# A nanobody against a Couchioplanes caeruleus DUF4177 protein

The target is a DUF4177 domain-containing protein from Couchioplanes caeruleus, possibly just one domain of it. The site comprised a short helix, the loop following it and one face of a second helix.

Target sequence: MTAPRPPRWFSAEDIVHGRVSLAGYPFRYIWINATPSSGFRVTVASGSTVAAMVDMVFTAAEMLEAEGWQVVNFEQDGKVAYLRRPA

Starting nanobody, 117 residues: QVQLVESGGGLVQAGGSLRLSCAASGITVSNYNMAWYRQDPGKQRALVARIFRNGNTIYDDSVKGRFTISRDNAKNTVHLQMNSLKPEDTAVYYCNAYRITVPSDYWGQGTQVTVSS

A model of the two together, with the target as the first chain:
């Protein structure tokens, strides 16, 4: 039996809203961004689509850091994060 | 096994306050991202407030400044202080425990909040 290869990408919105599980996740490198994959809407201040994206990415990254992941790099002014966990 | 039990709901007049409580067993609340969700009839559950493992909080914009989520690690409980209640706050409120390394969340049974005008 072949298990499907899990994705490396996760939506920060999905992480913050509890829609992601990394239980049994096999890889040590992932990346996240602010792209929503659900119909949930977050109301934010004017001019704040970029700020809301960055806040979402940072919030998700902090949740992952609490589980032993480390941010390796940010791209796109904080809208993308690359994370690694130790072996 | 894991159990989340909500209490503190009820009927209250607009402008009033309620304090919801979530008593947890089988988990330690400080090890989870704890939250309150609400469910309106015919809709999916929506996040109201979350307290992260590190103590940071987020709120839905409609409740900012009126609701406060808090955690009592010694009593293993999570609370939602709901002030300045409005009729649109009427919903079933659920306690939720989420941790990204656990396969699925835990949910309570829900507590009804009804705000009369």
């Amino acid at each position: 039996m072949t298990a499907p290869r899990p994705p490396r990408w996760f939506s920060a919105e999905d992480i913050v809203h509890g829609r992601v599980s990394l239980a049994g996740y096999p890889f040590r490198y992932i990346w996240i961004n602010a792209t929503p994959s659900s119909g949930f809407r977050v109301t934010v201040a004017s001019g704040s689509t970029v700020a809301a994206m960055v806040d979402m990415v940072f919030t998700a990254a902090e949740m992952l850091e609490a589980e032993g992941w480390q941010v390796v790099n940010f791209e796109q002014d904080g809208k993308v994060a690359y994370l690694r966990r130790p072996a | 096994q894991v159990q989340l039990v909500e209490s503190g709901g009820g009927l209250v007049q607009a402008g009033g306050s309620l304090r919801l409580s979530c008593a947890a067993s089988g988990i330690t609340v400080s090890n989870y991202n704890m939250a309150w969700y609400r469910q309106d009839p015919g809709k999916q559950r929506a996040l109201v407030a979350r307290i992260f493992r590190n103590g940071n909080t987020i709120y839905d914009d409609s409740v900012k400044g009126r609701f406060t989520i808090s955690r009592d690690n010694a009593k293993n409980t999570v609370h939602l202080q709901m002030n300045s209640l409005k009729p649109e706050d009427t919903a079933v409120y659920y306690c939720n425990a989420y941790r990204i390394t656990v396969p699925s969340d835990y949910w309570g049974q829900g507590t009804q909040v009804t705000v009369s005008s």

All structures and outcomes here were computed, and none was confirmed by experiment. Numbering is sequential along each chain rather than by an antibody scheme, and mutations always refer to the binder.

Initially, the nanobody's CDR3 ran along target residues Gly18 to Ala23 and reached across to Met63, Leu64 and Glu67. CDR2 also met that second helix, while the binder's Tyr37, Leu47 and Arg50 engaged target Val16 and His17. Each mutant was built from, and compared with, the best design so far, called the working design.

## The flanks of the site

Val102→Ile, in CDR3, was predicted to bind better and became the working design. Both residues hydrogen-bonded to target Ser21 through their backbone. Elsewhere, binder Phe52 gained contact with target Val16, while Arg53 and Arg99 lost some packing against the second helix. The extra carbon made no new contact, so the improvement had no clear local explanation.

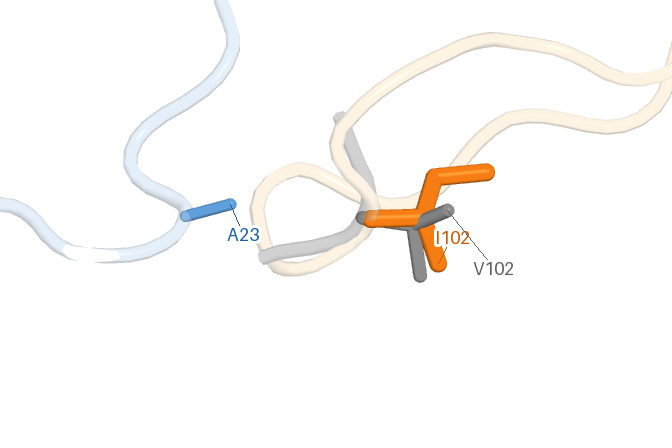
Val102→Ile beside target Ala23, with the old side chain gray, the new one orange and target residues blue. Here and below, any dashes link polar atoms that lie close in one sampled model; the text follows the consensus of the predictions, so the two can differ.

With Arg53→Met in CDR2, the modelled grip improved, and the mutation was kept. Arginine had formed a salt bridge with target Glu67, whereas methionine simply lay against it. In CDR3, Arg99 regained its packing there, and the backbones of Ile100 and Thr101 gained hydrogen bonds to the same glutamate. Giving up one charge pair may have let CDR3 engage Glu67 more fully.

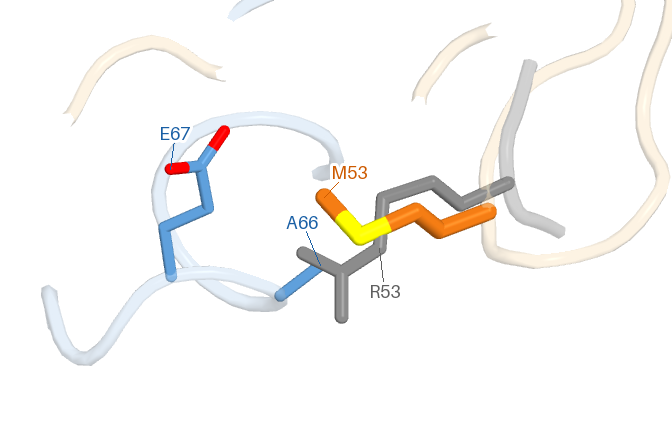
Arg53→Met with target Ala66 and Glu67.

## CDR3 between the target's loop and helix

When Tyr98→Phe/Ile100→Val/Ile102→Val was introduced, predicted recognition deteriorated, and the mutant was set aside. Lacking a hydroxyl, Phe98 lost the hydrogen bond to the backbone of target Val20. Val100 no longer reached target Met63, and Val102 lost the backbone bond to Ser21. Binder Asn33 gained a bond to target Glu67. The individual effects could not be separated, although Val102 had already fared worse than isoleucine.

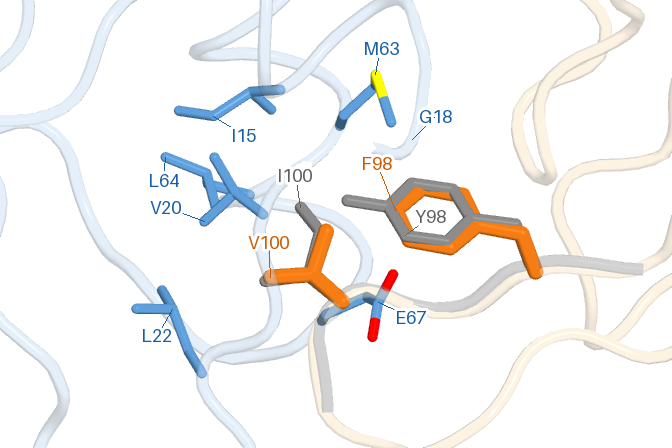
Ile100→Val and Tyr98→Phe near target Val20, Leu22, Met63 and Glu67.

For Phe52→Leu/Tyr98→His/Ile100→Ser, the prediction was far worse, with no reliable placement of the binder. The original side chains had all touched target Met63, and Ile100 had also nestled against Leu22 and Leu64. Smaller or more polar replacements probably stripped too much hydrophobic surface from the interface.

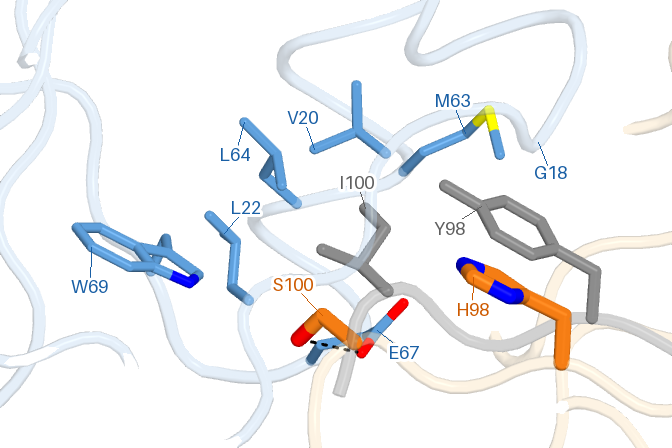
Ile100→Ser and Tyr98→His near target Leu22, Met63 and Leu64.

With Ile58→Leu/Ile100→Val, the binder was expected to hold the target better, and both were carried forward. CDR2 position 58 only grazed target Val16 before and after. Val100 gave up contact with target Met63 but kept its packing against Leu22, Leu64 and Glu67, along with its backbone hydrogen bonds. Valine evidently fitted here, but the contacts did not show which mutation helped.

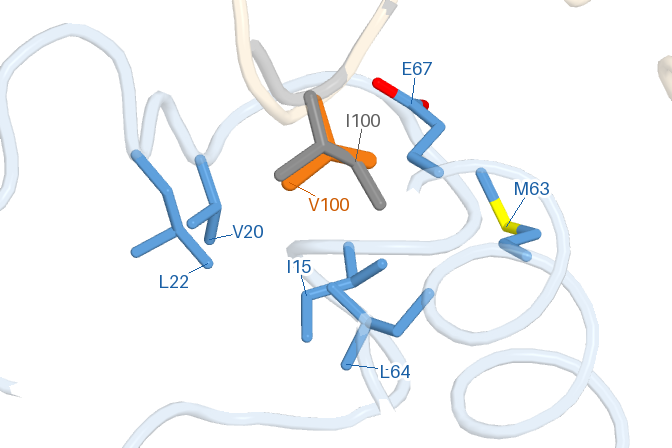
Ile100→Val near target Leu22, Met63, Leu64 and Glu67.

Once Tyr98→Phe/Ser104→Ala/Asp105→Asn was added, computed recognition improved, giving a new working design. Phe98 sacrificed hydrogen bonds to the backbone of target Ile15 and Val20, but its ring stayed against Gly18 and Met63. Positions 104 and 105 made no consistent target contact in either form.

Meanwhile, Asn33 in CDR1 picked up packing against target Met63 and a hydrogen bond to Glu67, and Phe52 touched target Val16 again. Removing the negative charge of Asp105 might have suited this acidic site, though no mutation was tested alone. The tyrosine hydroxyl, at least, was dispensable in this setting.

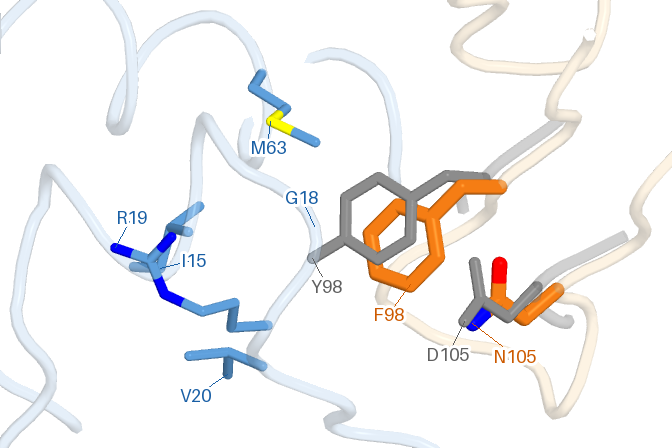
Tyr98→Phe and Asp105→Asn, with target Ile15, Gly18, Val20 and Met63.

## CDR3 around target Glu67 and Ala23

Arg99→Phe came out far worse in the prediction and was discarded. The ring still rested against target Glu67, but the salt bridge was gone. Packing alone apparently could not replace a positive charge beside this carboxylate.

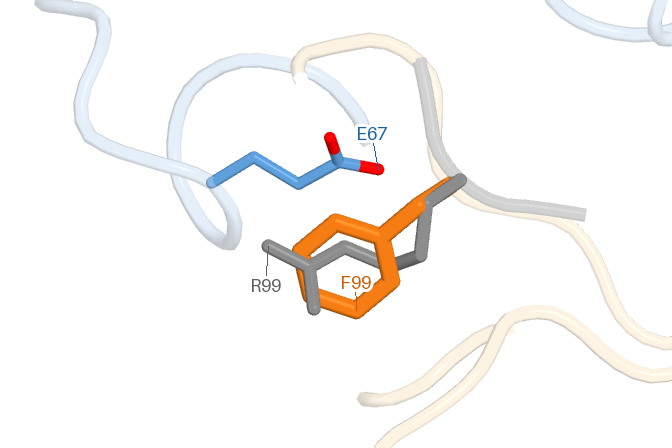
Arg99→Phe with target Glu67.

With Pro103→Trp, the modelled grip weakened, so proline stayed. Both residues touched target Ala23, and the larger ring found no additional partner, while binder Phe52 lost target Val16. Proline restricts the backbone and may have helped hold CDR3 in shape.

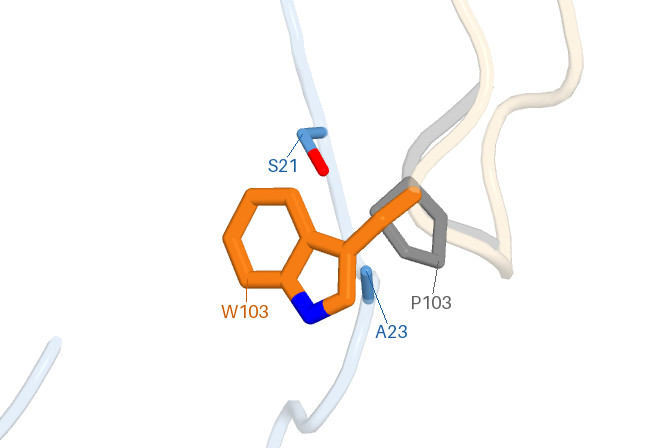
Pro103→Trp with target Ser21 and Ala23.

After Arg50→Tyr/Phe98→Ile/Arg99→Tyr, predicted recognition fell sharply, and the binding orientation became uncertain. The mutations removed the arginine that bonded to the backbone of target Val16, the ring against Gly18 and Met63, and the charge paired with Glu67. Any of these losses could have contributed.

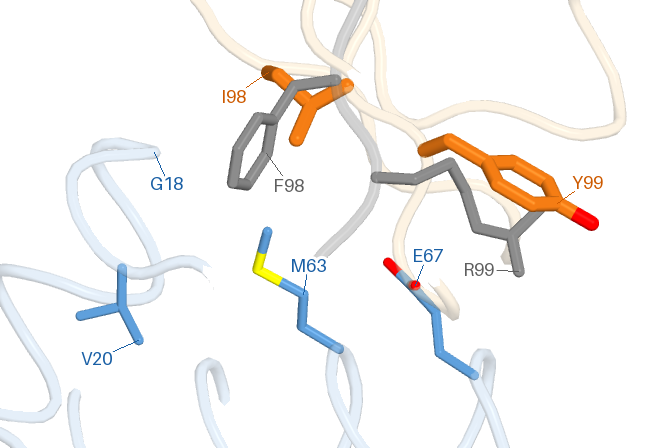
Phe98→Ile and Arg99→Tyr, laid onto the earlier design's pose, with target Gly18, Val20, Met63 and Glu67.

Thr101→Ile was also computed to be far worse. Isoleucine preserved the packing and backbone hydrogen bond to target Glu67, but lacked the hydroxyl that had bonded to it. Both side chains are β-branched, so the missing donor was the likeliest cause, although added bulk could have mattered.

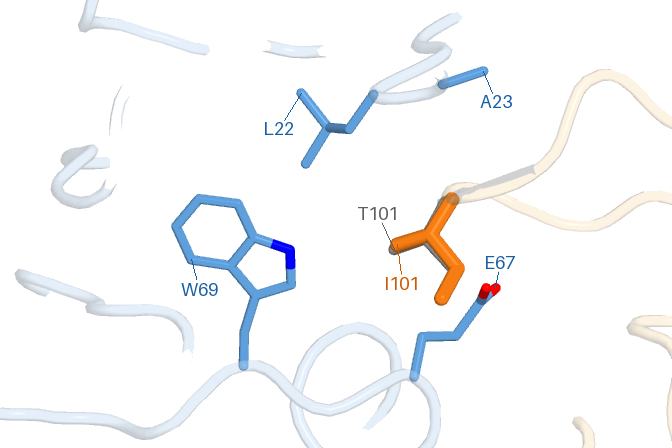
Thr101→Ile with target Leu22, Ala23, Glu67 and Trp69.

## CDR1 and CDR2 over target Met63

With Asn33→Met, the expected grip was much weaker. Methionine still touched target Met63 but lost the hydrogen bond to Glu67. Binder Phe98 and Val100, the latter now within reach of Met63 in the working design, both lost contact with it, and Phe52 left target Val16. The longer side chain may have displaced its neighbors as well as removing a donor.

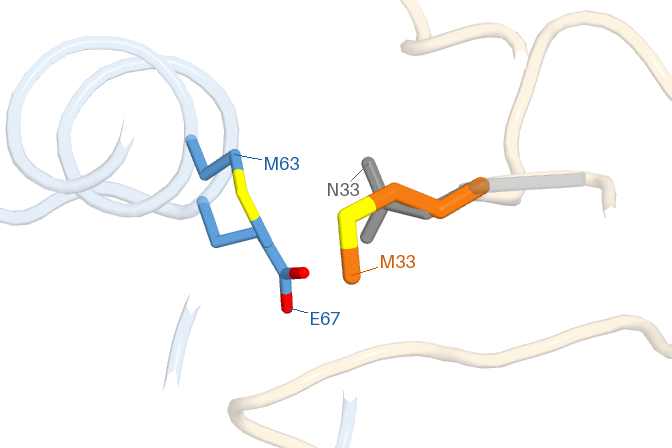
Asn33→Met with target Met63 and Glu67.

When Phe52→Ser was made, modelled recognition deteriorated greatly. The ring had spanned target Val16, Thr59 and Met63, whereas serine merely brushed Met63. Binder Asn33 and Val100 also lost Met63, and Val100 lost its backbone bond to target Ala23. The ring seemed to support the surrounding interface as well as covering its own patch.

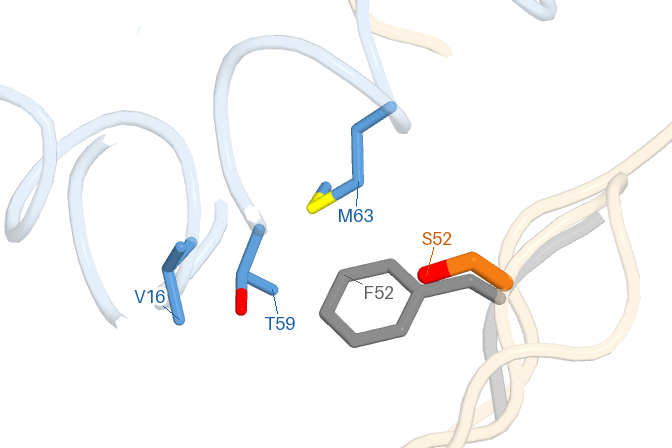
Phe52→Ser with target Val16, Thr59 and Met63.

For Asn33→Gly/Ile102→Thr, the computed verdict was far worse. Glycine had no side chain to meet target Met63 or Glu67, and binder Met53 also came away from Glu67. Position 102 was by now peripheral with either residue, which pointed toward the glycine without isolating it.

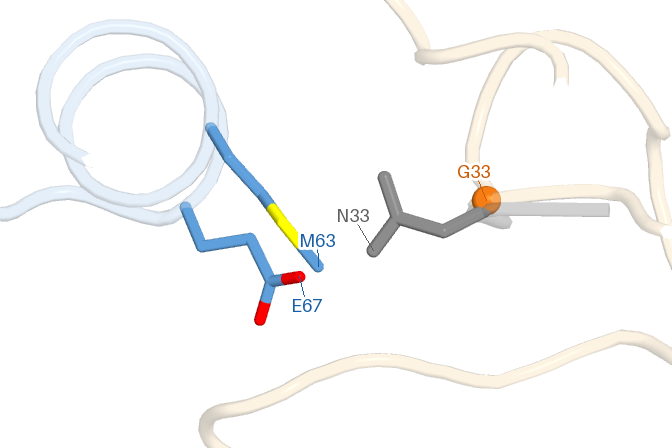
Asn33→Gly with target Met63 and Glu67.

With Asn33→Val, the binder was predicted to grip far less well. Valine retained contact with target Met63 but could not hydrogen-bond to Glu67, and binder Phe52 and Leu58 lost their packing against target Val16. Long, short and absent side chains had now all fared badly at position 33, suggesting that the amide mattered more than size.

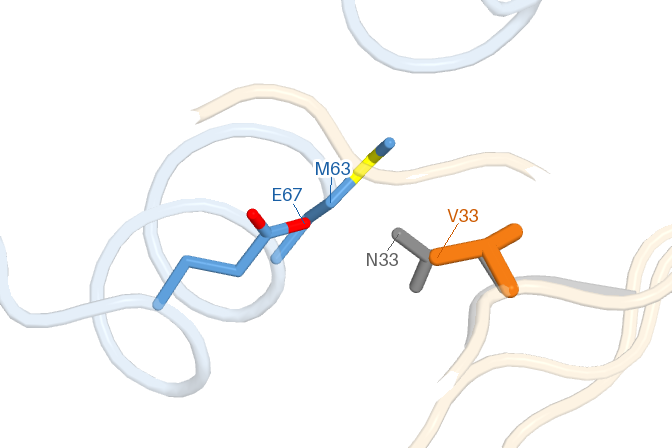
Asn33→Val with target Met63 and Glu67.

## The central stretch of CDR3

On making Arg99→Tyr, predicted recognition dropped steeply. Like phenylalanine, tyrosine lay against target Glu67 without a salt bridge, and its hydroxyl supplied no substitute bond. This strengthened the case for a positive charge here.

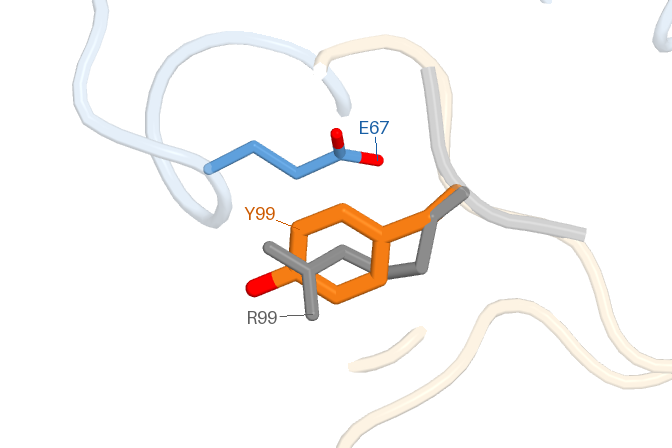
Arg99→Tyr with target Glu67.

Asn56→Val/Phe98→Tyr/Thr101→Ile was far worse in the model. CDR2 position 56 stayed at the fringe of target Glu62. Tyr98 restored the bonds to the backbone of target Ile15 and Val20, but Ile101 again lost the side-chain bond to Glu67, and some packing against Val16 and Met63 disappeared. Thr101→Ile had been very costly alone and could account for the result.

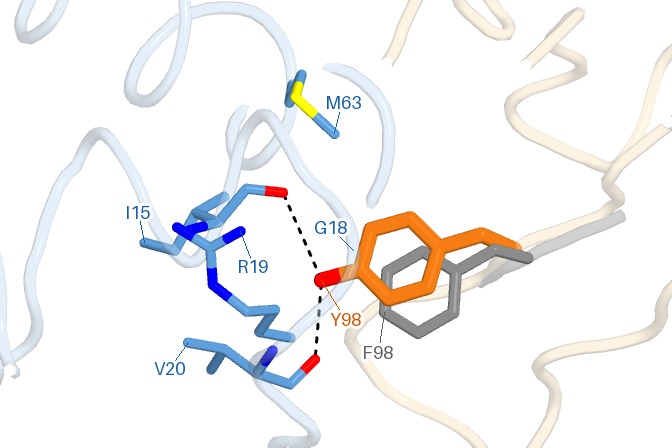
Phe98→Tyr with target Ile15, Gly18, Val20 and Met63.

With Phe98→Ile/Val100→Glu, the expected grip was far poorer, and no dependable complex emerged. The ring against target Gly18 and Met63 was gone, and a carboxylate replaced the valine between target Leu22, Leu64 and Glu67. Burying an acid beside another acid was probably unfavorable, though its share was not isolated.

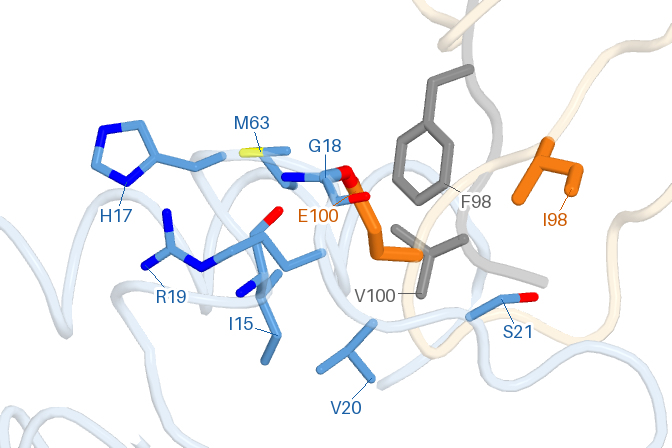
Val100→Glu and Phe98→Ile with target Gly18, Val20 and Met63.

Under Phe98→Asn/Arg99→Ile/Val100→Ile, computed recognition declined greatly. Asn98 made no lasting target contact, Ile99 lost the salt bridge to target Glu67, and binder Asn33 slipped off target Met63. Ile100 reproduced valine's contacts, so the other mutations were the likelier causes.

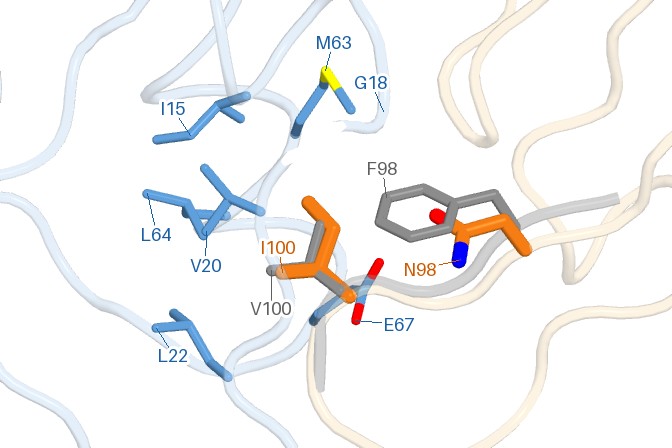
Val100→Ile and Phe98→Asn with target Gly18, Leu22, Met63 and Glu67.

## The interface as a whole

The best design carried Arg53→Met/Ile58→Leu/Tyr98→Phe/Ile100→Val/Val102→Ile/Ser104→Ala/Asp105→Asn. It was predicted to bind far better than the starting nanobody, with a confidently modelled interface.

Final sequence: QVQLVESGGGLVQAGGSLRLSCAASGITVSNYNMAWYRQDPGKQRALVARIFMNGNTLYDDSVKGRFTISRDNAKNTVHLQMNSLKPEDTAVYYCNAFRVTIPANYWGQGTQVTVSS

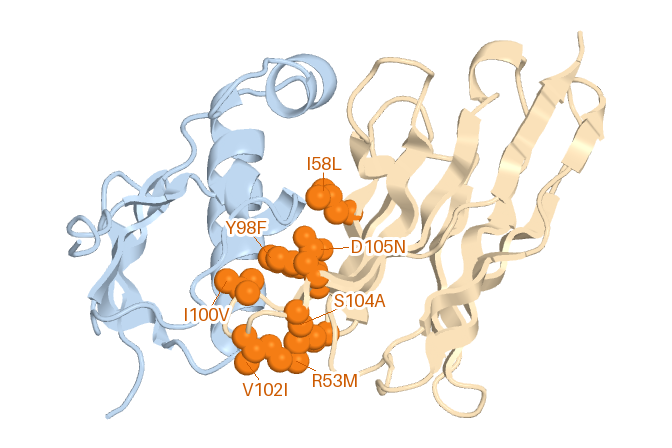
The final complex, with the target pale blue, the binder pale orange and side chains that differ from the start as orange spheres.

The predictions favored a binder that surrounded target Glu67 with complementary polar groups: an amide at Asn33, a positive charge at Arg99 and a hydroxyl at Thr101. Nonpolar replacements at any of these were heavily penalized even when packing survived. At position 53, however, methionine was preferred to another arginine.

They also favored aromatic rings at binder positions 52 and 98 over target Met63, and valine or isoleucine at 100, with its backbone bonded to the target's loop. Proline at 103 did better than tryptophan. Tyr37, Leu47 and Arg50 held the target's Val16–His17 edge, though none was tested individually. The changes to avoid, by these predictions, were removing the polar partners of Glu67, shrinking Phe52 and, on evidence from combined mutations only, losing the aromatic at 98 or putting a polar or acidic residue at 100.